# Substitutions in a minibinder against Nocardioides single-stranded DNA-binding protein

Target, the single-stranded DNA-binding protein from Nocardioides: MLNNTTVTFAGNLVEDPELRFTPTGKAVADFRVLVNRRTKNEDGEYVDAEPTGHSCTLWEKQAEHLAESGRKGDRVMVTGQLVTESYHDRDSGEKRYKTRIQVDEVGLSLAWKPARVITA

Starting binder, 90 residues: MSLRERMQDKFAELFIFFMKTKDFKEIEEKFNSLSEEELEIFEELFEESADLYEKHGPNGGYPPNANYEQEIEDFKELRKFFKKYRKENQ

Predicted complex (target, then binder):
Amino acid sequence: MLNNTTVTFAGNLVEDPELRFTPTGKAVADFRVLVNRRTKNEDGEYVDAEPTGHSCTLWEKQAEHLAESGRKGDRVMVTGQLVTESYHDRDSGEKRYKTRIQVDEVGLSLAWKPARVITA
Amino acid sequence: MSLRERMQDKFAELFIFFMKTKDFKEIEEKFNSLSEEELEIFEELFEESADLYEKHGPNGGYPPNANYEQEIEDFKELRKFFKKYRKENQ
């Protein structure tokens, strides 16, 4: 039985990725990706639709590399697992839900701009 | 290496030591050896780590390891001890 929701998408980094470290030294980067959409209206014209936002978490060496390479506005491709997390609203105490992408792999997209690997 | 980076390494060593030993007396001696500037950096590291564990706690999923839940409990215990230490030594 398949119990995971694998997703793949491309979009733009909302902000520079923020790199942090756990107390045991594991790297983690949290970042948000906006996927722009255009839809065709009744007149046959393409118009912007609301973008889809993905909150992403990336761990370990890849997180370090993303923090070094990625900047606000850069286009990235992401594949990972869509998960739902719960938390309690700090003001009301109500249980709330949010989705997140546990990233398996992220890469810079070359769709609009060239890129080079950083060498030592 | 910056002071912050050295203190990040020292913080990790101290936390790993605490997880293995639960020796609060030795932990207090280690805190006593730190300057006020170093203690302020530890304070920041404790709060940053607390935010990370809250965000990525036991139901965060990746990357898991076998002691993840115990690691978070140990962290909370050490953070509580550090807060007490700071309050008592200010």

The site consists of target strands bearing R20, T22, V28, D30, W59 and Q102, and a loop bearing P23 and T24. The binder faces it with helices 1, 3 and 4 and the loop after helix 3.

All structures and outcomes come from a model that predicts and scores interfaces, and none is confirmed by experiment. Each mutant is built from and compared with the reference, the best design so far.

## S49T/N59Y/N65W

Problem: What follows from S49T in helix 3, together with N59Y/N65W in the adjoining loop?

Solution: The mutant is predicted to bind more weakly, so the starting design remains the reference. Binder S49 rests against target P23, while binder N59 only grazes target E85 and S86, and N65 grazes target K26. All three side chains grow, so crowding is possible, but the mutant cannot be placed reliably enough to tell.

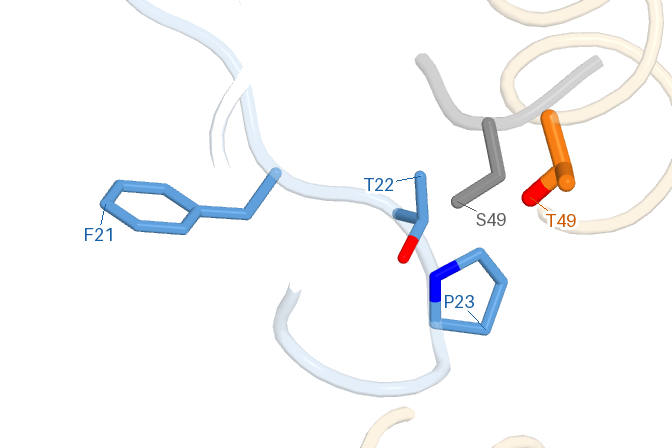
S49T beside target F21, T22 and P23, with the old side chain gray, the new one orange and target residues blue. The close-ups each come from a single predicted structure, whose polar contacts are dashed; a bond that most other predictions lack is treated as absent in the text.

## P63A/E71K

Problem: How does the binder fare with P63A in the loop and E71K in helix 4?

Solution: The pair is predicted to be severely damaging and is dropped. In the reference, binder P63 lightly touches target E60, and binder E71 brushes target T24. Losing proline may loosen the loop, and lysine reverses a charge, but the mutant's position is too uncertain to show whether either matters.

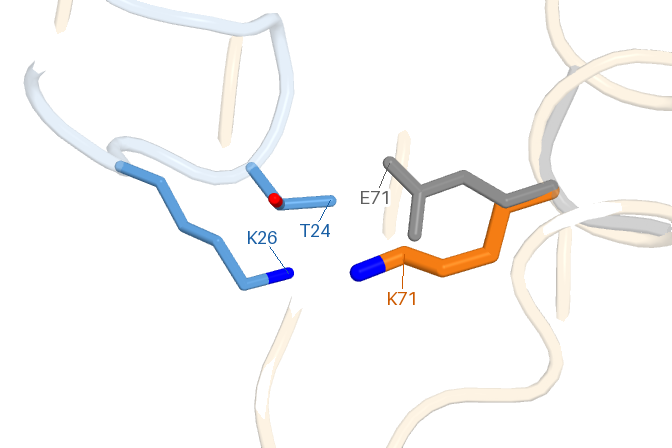
E71K laid onto the reference pose, with target T24 and K26.

## A12W/L52Y/F75Y

Problem: What do A12W/L52Y/F75Y, in helices 1, 3 and 4, do to predicted affinity?

Solution: They are expected to reduce it sharply and are discarded. Binder L52 nestles against target R20, T22 and V28, while binder F75 and, faintly, A12 meet target P23. No dependable binding arrangement emerges. Larger side chains may overfill these spaces, though none is tested alone.

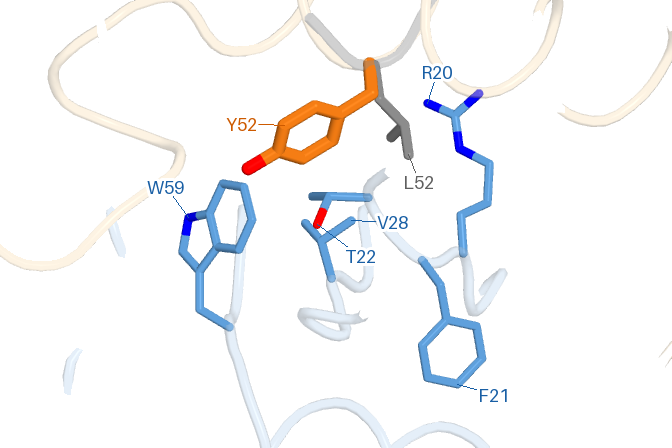
L52Y laid onto the reference pose, with target R20, F21, T22, V28 and W59.

## Y53V/G60A

Problem: What happens when Y53V shrinks a helix 3 side chain and G60A adds a methyl group to the loop?

Solution: The pair is predicted to be tolerated, with no clear gain, and the reference stays. Binder V53 still meets target P23, suggesting that this contact does not require a ring. The backbone hydrogen bond from binder G60 to target Q102 disappears without an evident net cost.

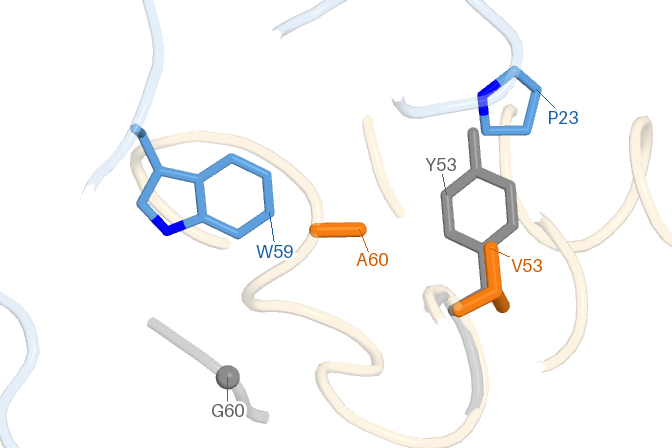
G60A and Y53V with target P23 and W59, the old binder laid onto the new pose.

## K55R/N59Y

Problem: How does K55R in helix 3, paired with N59Y in the loop, compare with the reference?

Solution: It is inferior by the score and is not kept. Binder K55 forms a salt bridge with target D30, close to the positive target residues R20 and R100. Arginine's bulkier charged group may fit poorly there, but the mutant's placement is unreliable. N59Y, shared with the first mutant, could equally be responsible.

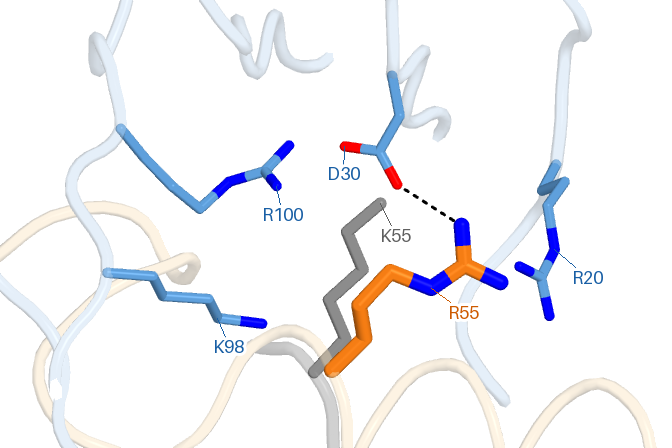
K55R with target R20, D30, K98 and R100.

## A12N/E71D

Problem: What is the effect of A12N in helix 1 with E71D in helix 4?

Solution: This mutant is predicted to bind more tightly and becomes the reference. Binder N12 skims target T22, P23 and G25, where alanine reaches only P23, and binder D71 retains a faint contact with target T24. Binder M19 also settles against T24. A closer fit around this target loop may explain the gain.

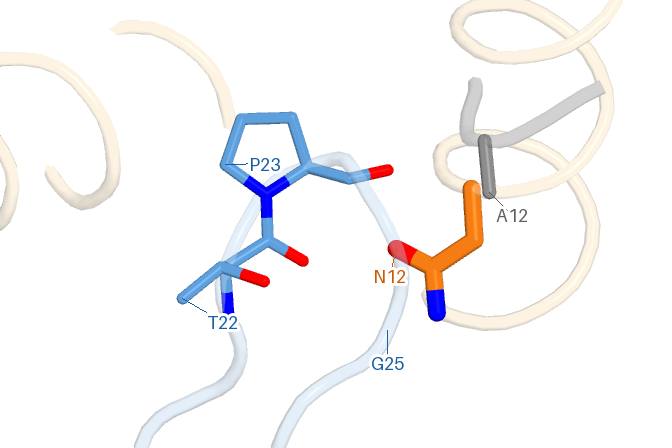
A12N with target T22, P23 and G25.

## N12Q/E48D/L52P/F75Q

Problem: What results from the helix substitutions N12Q/E48D/L52P/F75Q?

Solution: Much weaker binding is predicted, and the reference stands. The mutant has no trustworthy placement. Proline lacks the backbone NH used in helical hydrogen bonding, so L52P may distort helix 3 where it meets target R20, T22 and V28. F75Q also removes a ring from beside target P23, while the other two positions start with only marginal contacts.

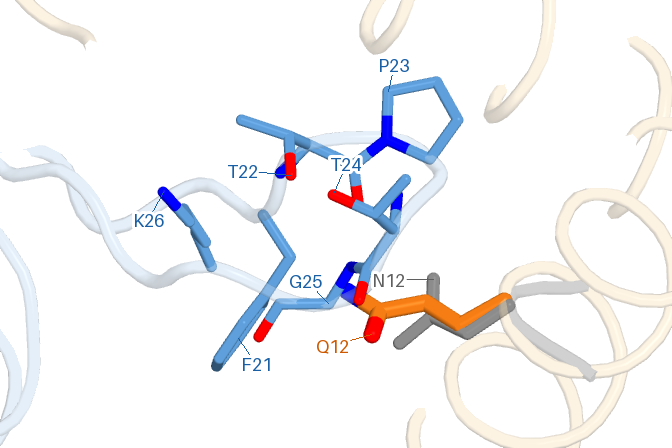
N12Q laid onto the reference pose, with target F21 through K26.

## F11Y/N12L

Problem: How do the neighboring helix 1 substitutions F11Y/N12L fare?

Solution: They are expected to reduce affinity and are set aside. Binder F11 lies against target P23, with binder N12 at the edge of the same loop. An added hydroxyl may suit that nonpolar contact poorly, or leucine may fit less well than asparagine. The modelled complex is too uncertain to decide.

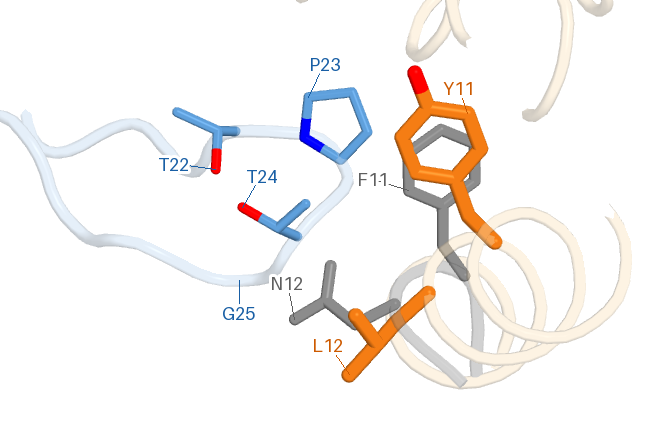
N12L and F11Y with target T22, P23, T24 and G25.

## N12Y/L52W/G61I/P63F

Problem: What comes of N12Y/L52W in the helices and G61I/P63F in the loop?

Solution: The mutant is far inferior by the score and is dropped. In the reference, binder P63 leans on target W59, and binder G61 just reaches it. Replacing both may reshape the loop, while the larger residues at 12 and 52 may crowd the area around target T22. The new contacts cannot be established.

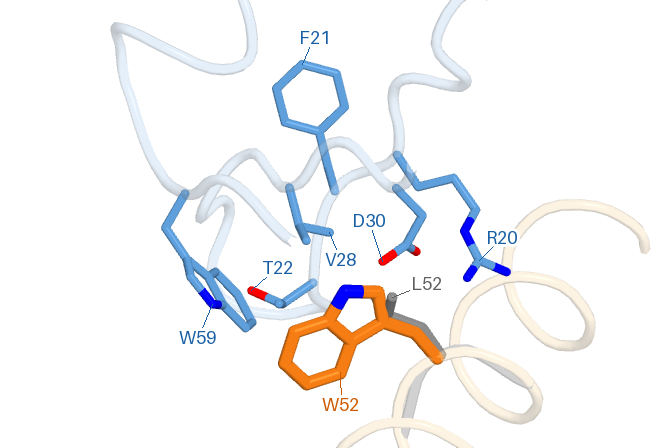
L52W laid onto the reference pose, with target R20, F21, T22, V28, D30 and W59.

## K30F/P58A/N67D

Problem: Does K30F in helix 2, combined with P58A/N67D in the loop, alter the prediction?

Solution: The combination is predicted to be damaging and is not retained. None of these binder residues consistently touches the target in the reference, yet the mutant cannot be positioned with confidence. The contacts do not explain this result.

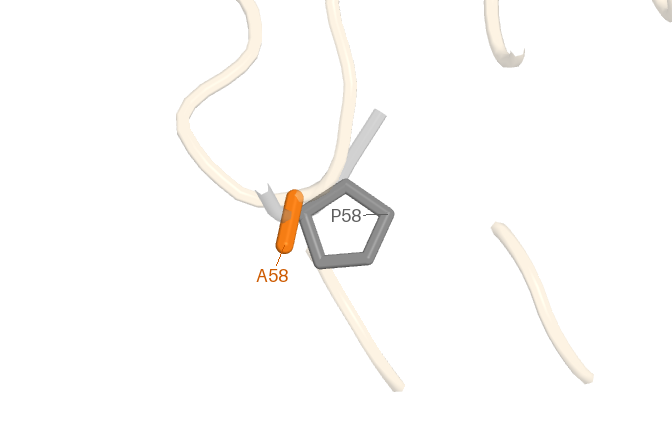
P58A, with no target residue close enough to be drawn.

## S2T/K30F/D71E

Problem: What is the effect of S2T near the N-terminus, with K30F/D71E in helices 2 and 4?

Solution: Predicted binding is essentially unchanged, and the reference stays. Binder T2 and F30 make no lasting target contact, while the longer E71 sits more fully against target T24. This hints that the earlier A12N/E71D gain does not depend on aspartate.

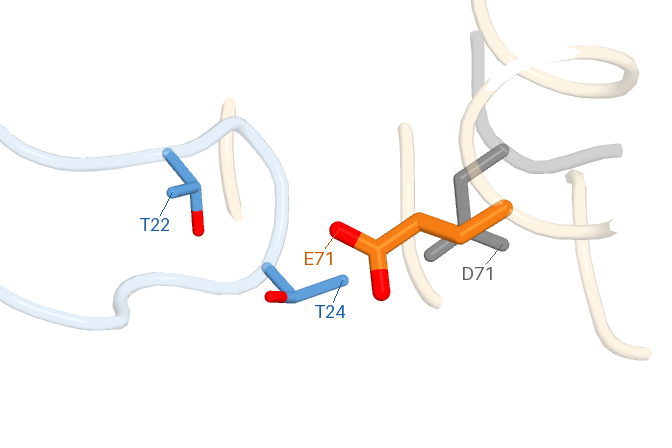
D71E with target T22 and T24.

## F11I/P63G

Problem: How does the binder respond to F11I in helix 1 and P63G in the loop?

Solution: The pair is expected to reduce affinity greatly and is discarded. It alters two contacts, binder F11 with target P23 and binder P63 with target W59, and leaves no reliable arrangement. Loss of the aromatic face, a more flexible loop, or both could be the cause.

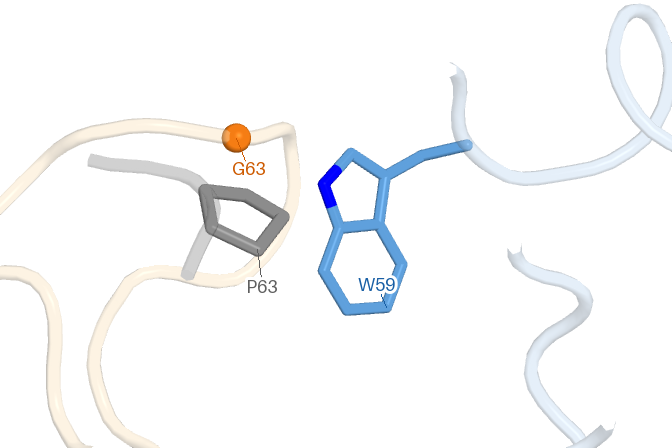
P63G with target W59.

## F15V/L52Q/Y53M

Problem: What follows from F15V in helix 1 and L52Q/Y53M in helix 3?

Solution: The mutant is predicted to bind more weakly, so the reference holds. The binder adopts a different pose, in which V15 and M53 still meet target P23, but position 15 loses target T24. Binder Q52 touches T24 instead of target R20, T22 and V28, suggesting that a polar amide replaces leucine poorly on that patch.

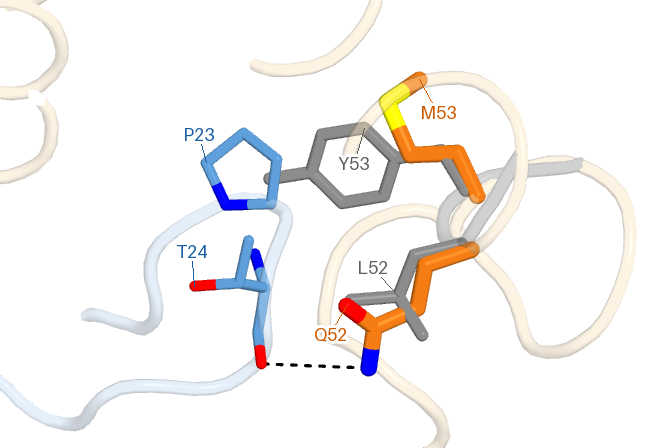
L52Q and Y53M with target P23 and T24, the old binder laid onto the new pose.

## D51E/N65Y/D71E

Problem: What happens with D51E in helix 3, N65Y in the loop and D71E in helix 4?

Solution: The mutant is predicted to bind far more tightly and becomes the reference. Binder E51 forms a salt bridge with target R20, which the shorter aspartate hardly reaches. Binder Y65 lies against target K26 and W59, where N65 has no stable contact, and binder E71 hydrogen-bonds to target T24.

The pose also shifts. Binder N12 and Y53 gain packing against target P23 and T22, respectively, and binder E48 gains a backbone hydrogen bond with target R20. Binder K55 no longer sits near the like charge of R20, while binder Y62 and P63 leave target W59. Longer reach plausibly helps, but no substitution can take sole credit.

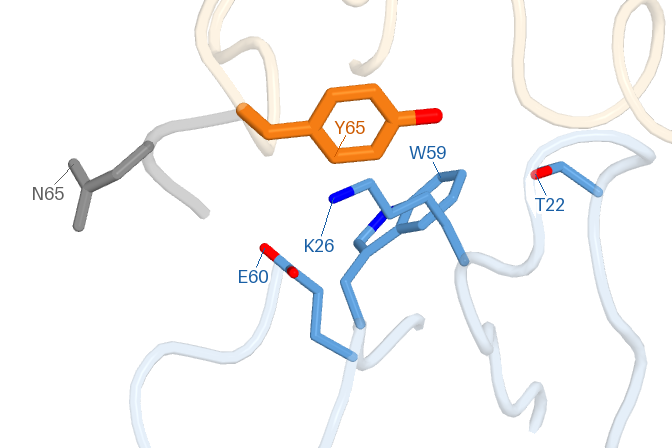
N65Y with target T22, K26, W59 and E60, the old binder laid onto the new pose.

## S2T/P58A/Y62I/N67D

Problem: How do the loop substitutions S2T/P58A/Y62I/N67D fare?

Solution: They are predicted to be advantageous and are carried forward. Binder I62 gives up tyrosine's hydrogen bond and packing with target N4, keeps target Q81 and V83, and adds Q102. Binder N59 gains a hydrogen bond to target Q102, while binder H56 loses target T57. Of the substituted positions, only 62 steadily touches the target, so a better fit there is plausible, though the others may act indirectly.

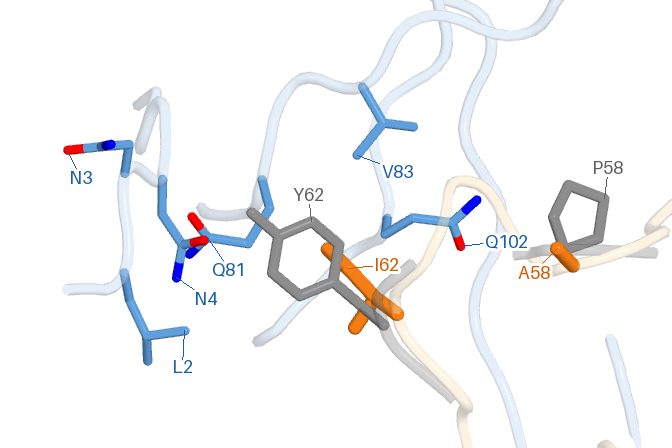
Y62I and P58A with target L2, N3, N4, Q81, V83 and Q102.

## E48N/K55D/E71R

Problem: What results from E48N/K55D in helix 3 and E71R in helix 4?

Solution: The mutant is far inferior by the score and is not kept. Binder K55 forms salt bridges with target E18 and D30, which would probably repel aspartate. E71R may break the hydrogen bond to target T24, and E48N alters a residue linked to target R20 by a backbone hydrogen bond. With the mutant's placement uncertain, these remain inferences.

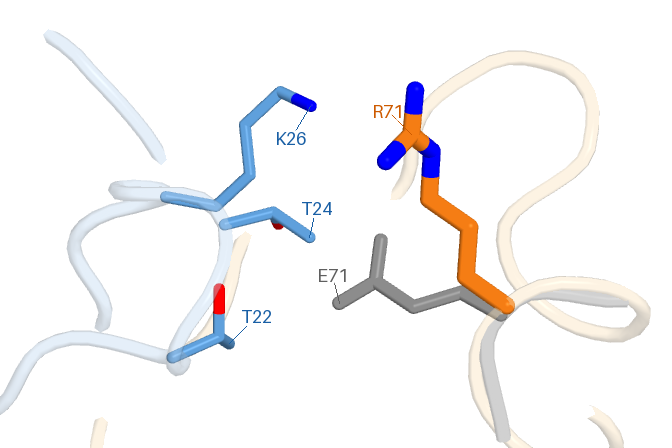
E71R laid onto the reference pose, with target T22, T24 and K26.

## What this target wants from a binder

The best design overall carries S2T/A12N/D51E/P58A/Y62I/N65Y/N67D. It is far superior to the start by the score, and its interface is confidently predicted.

Final binder: MTLRERMQDKFNELFIFFMKTKDFKEIEEKFNSLSEEELEIFEELFEESAELYEKHGANGGIPPYADYEQEIEDFKELRKFFKKYRKENQ

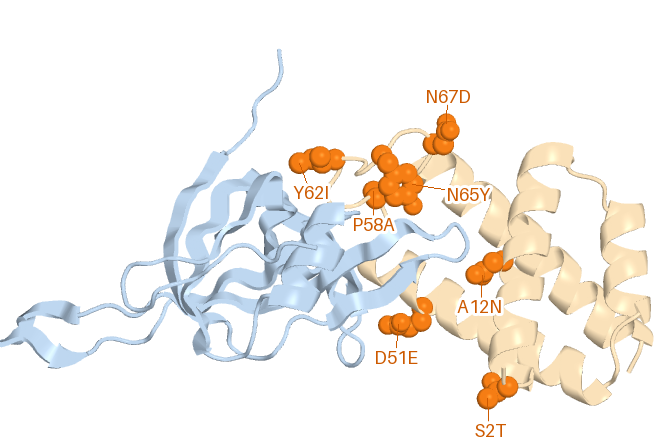
The final complex, with the target pale blue, the binder pale orange and side chains that differ from the start as orange spheres.

The predictions favor a largely nonpolar cradle for target P23, formed by binder F11, F15 and Y53 alongside the smaller N12 and S49, with valine tolerated at 53. They favor leucine at binder position 52, against target R20 and T22. Around this core, binder E51 pairs with target R20 and binder K55 with target E18 and D30, while binder H56 and E71 hydrogen-bond to target D30 and T24, respectively.

In the binder loop, the favored combination has aromatic Y65 against target K26, W59 and E60, branched I62 against target Q81, V83 and Q102, and polar N59 hydrogen-bonding to target W59 and Q102. Binder H56, P64 and Y68 further enclose target W59.

The predictions disfavor mutants that replace binder F11, L52 or P63, put tyrosine at 59, make 55 acidic or make 71 positive. Each of these substitutions is tested only alongside others, so its individual cost remains uncertain.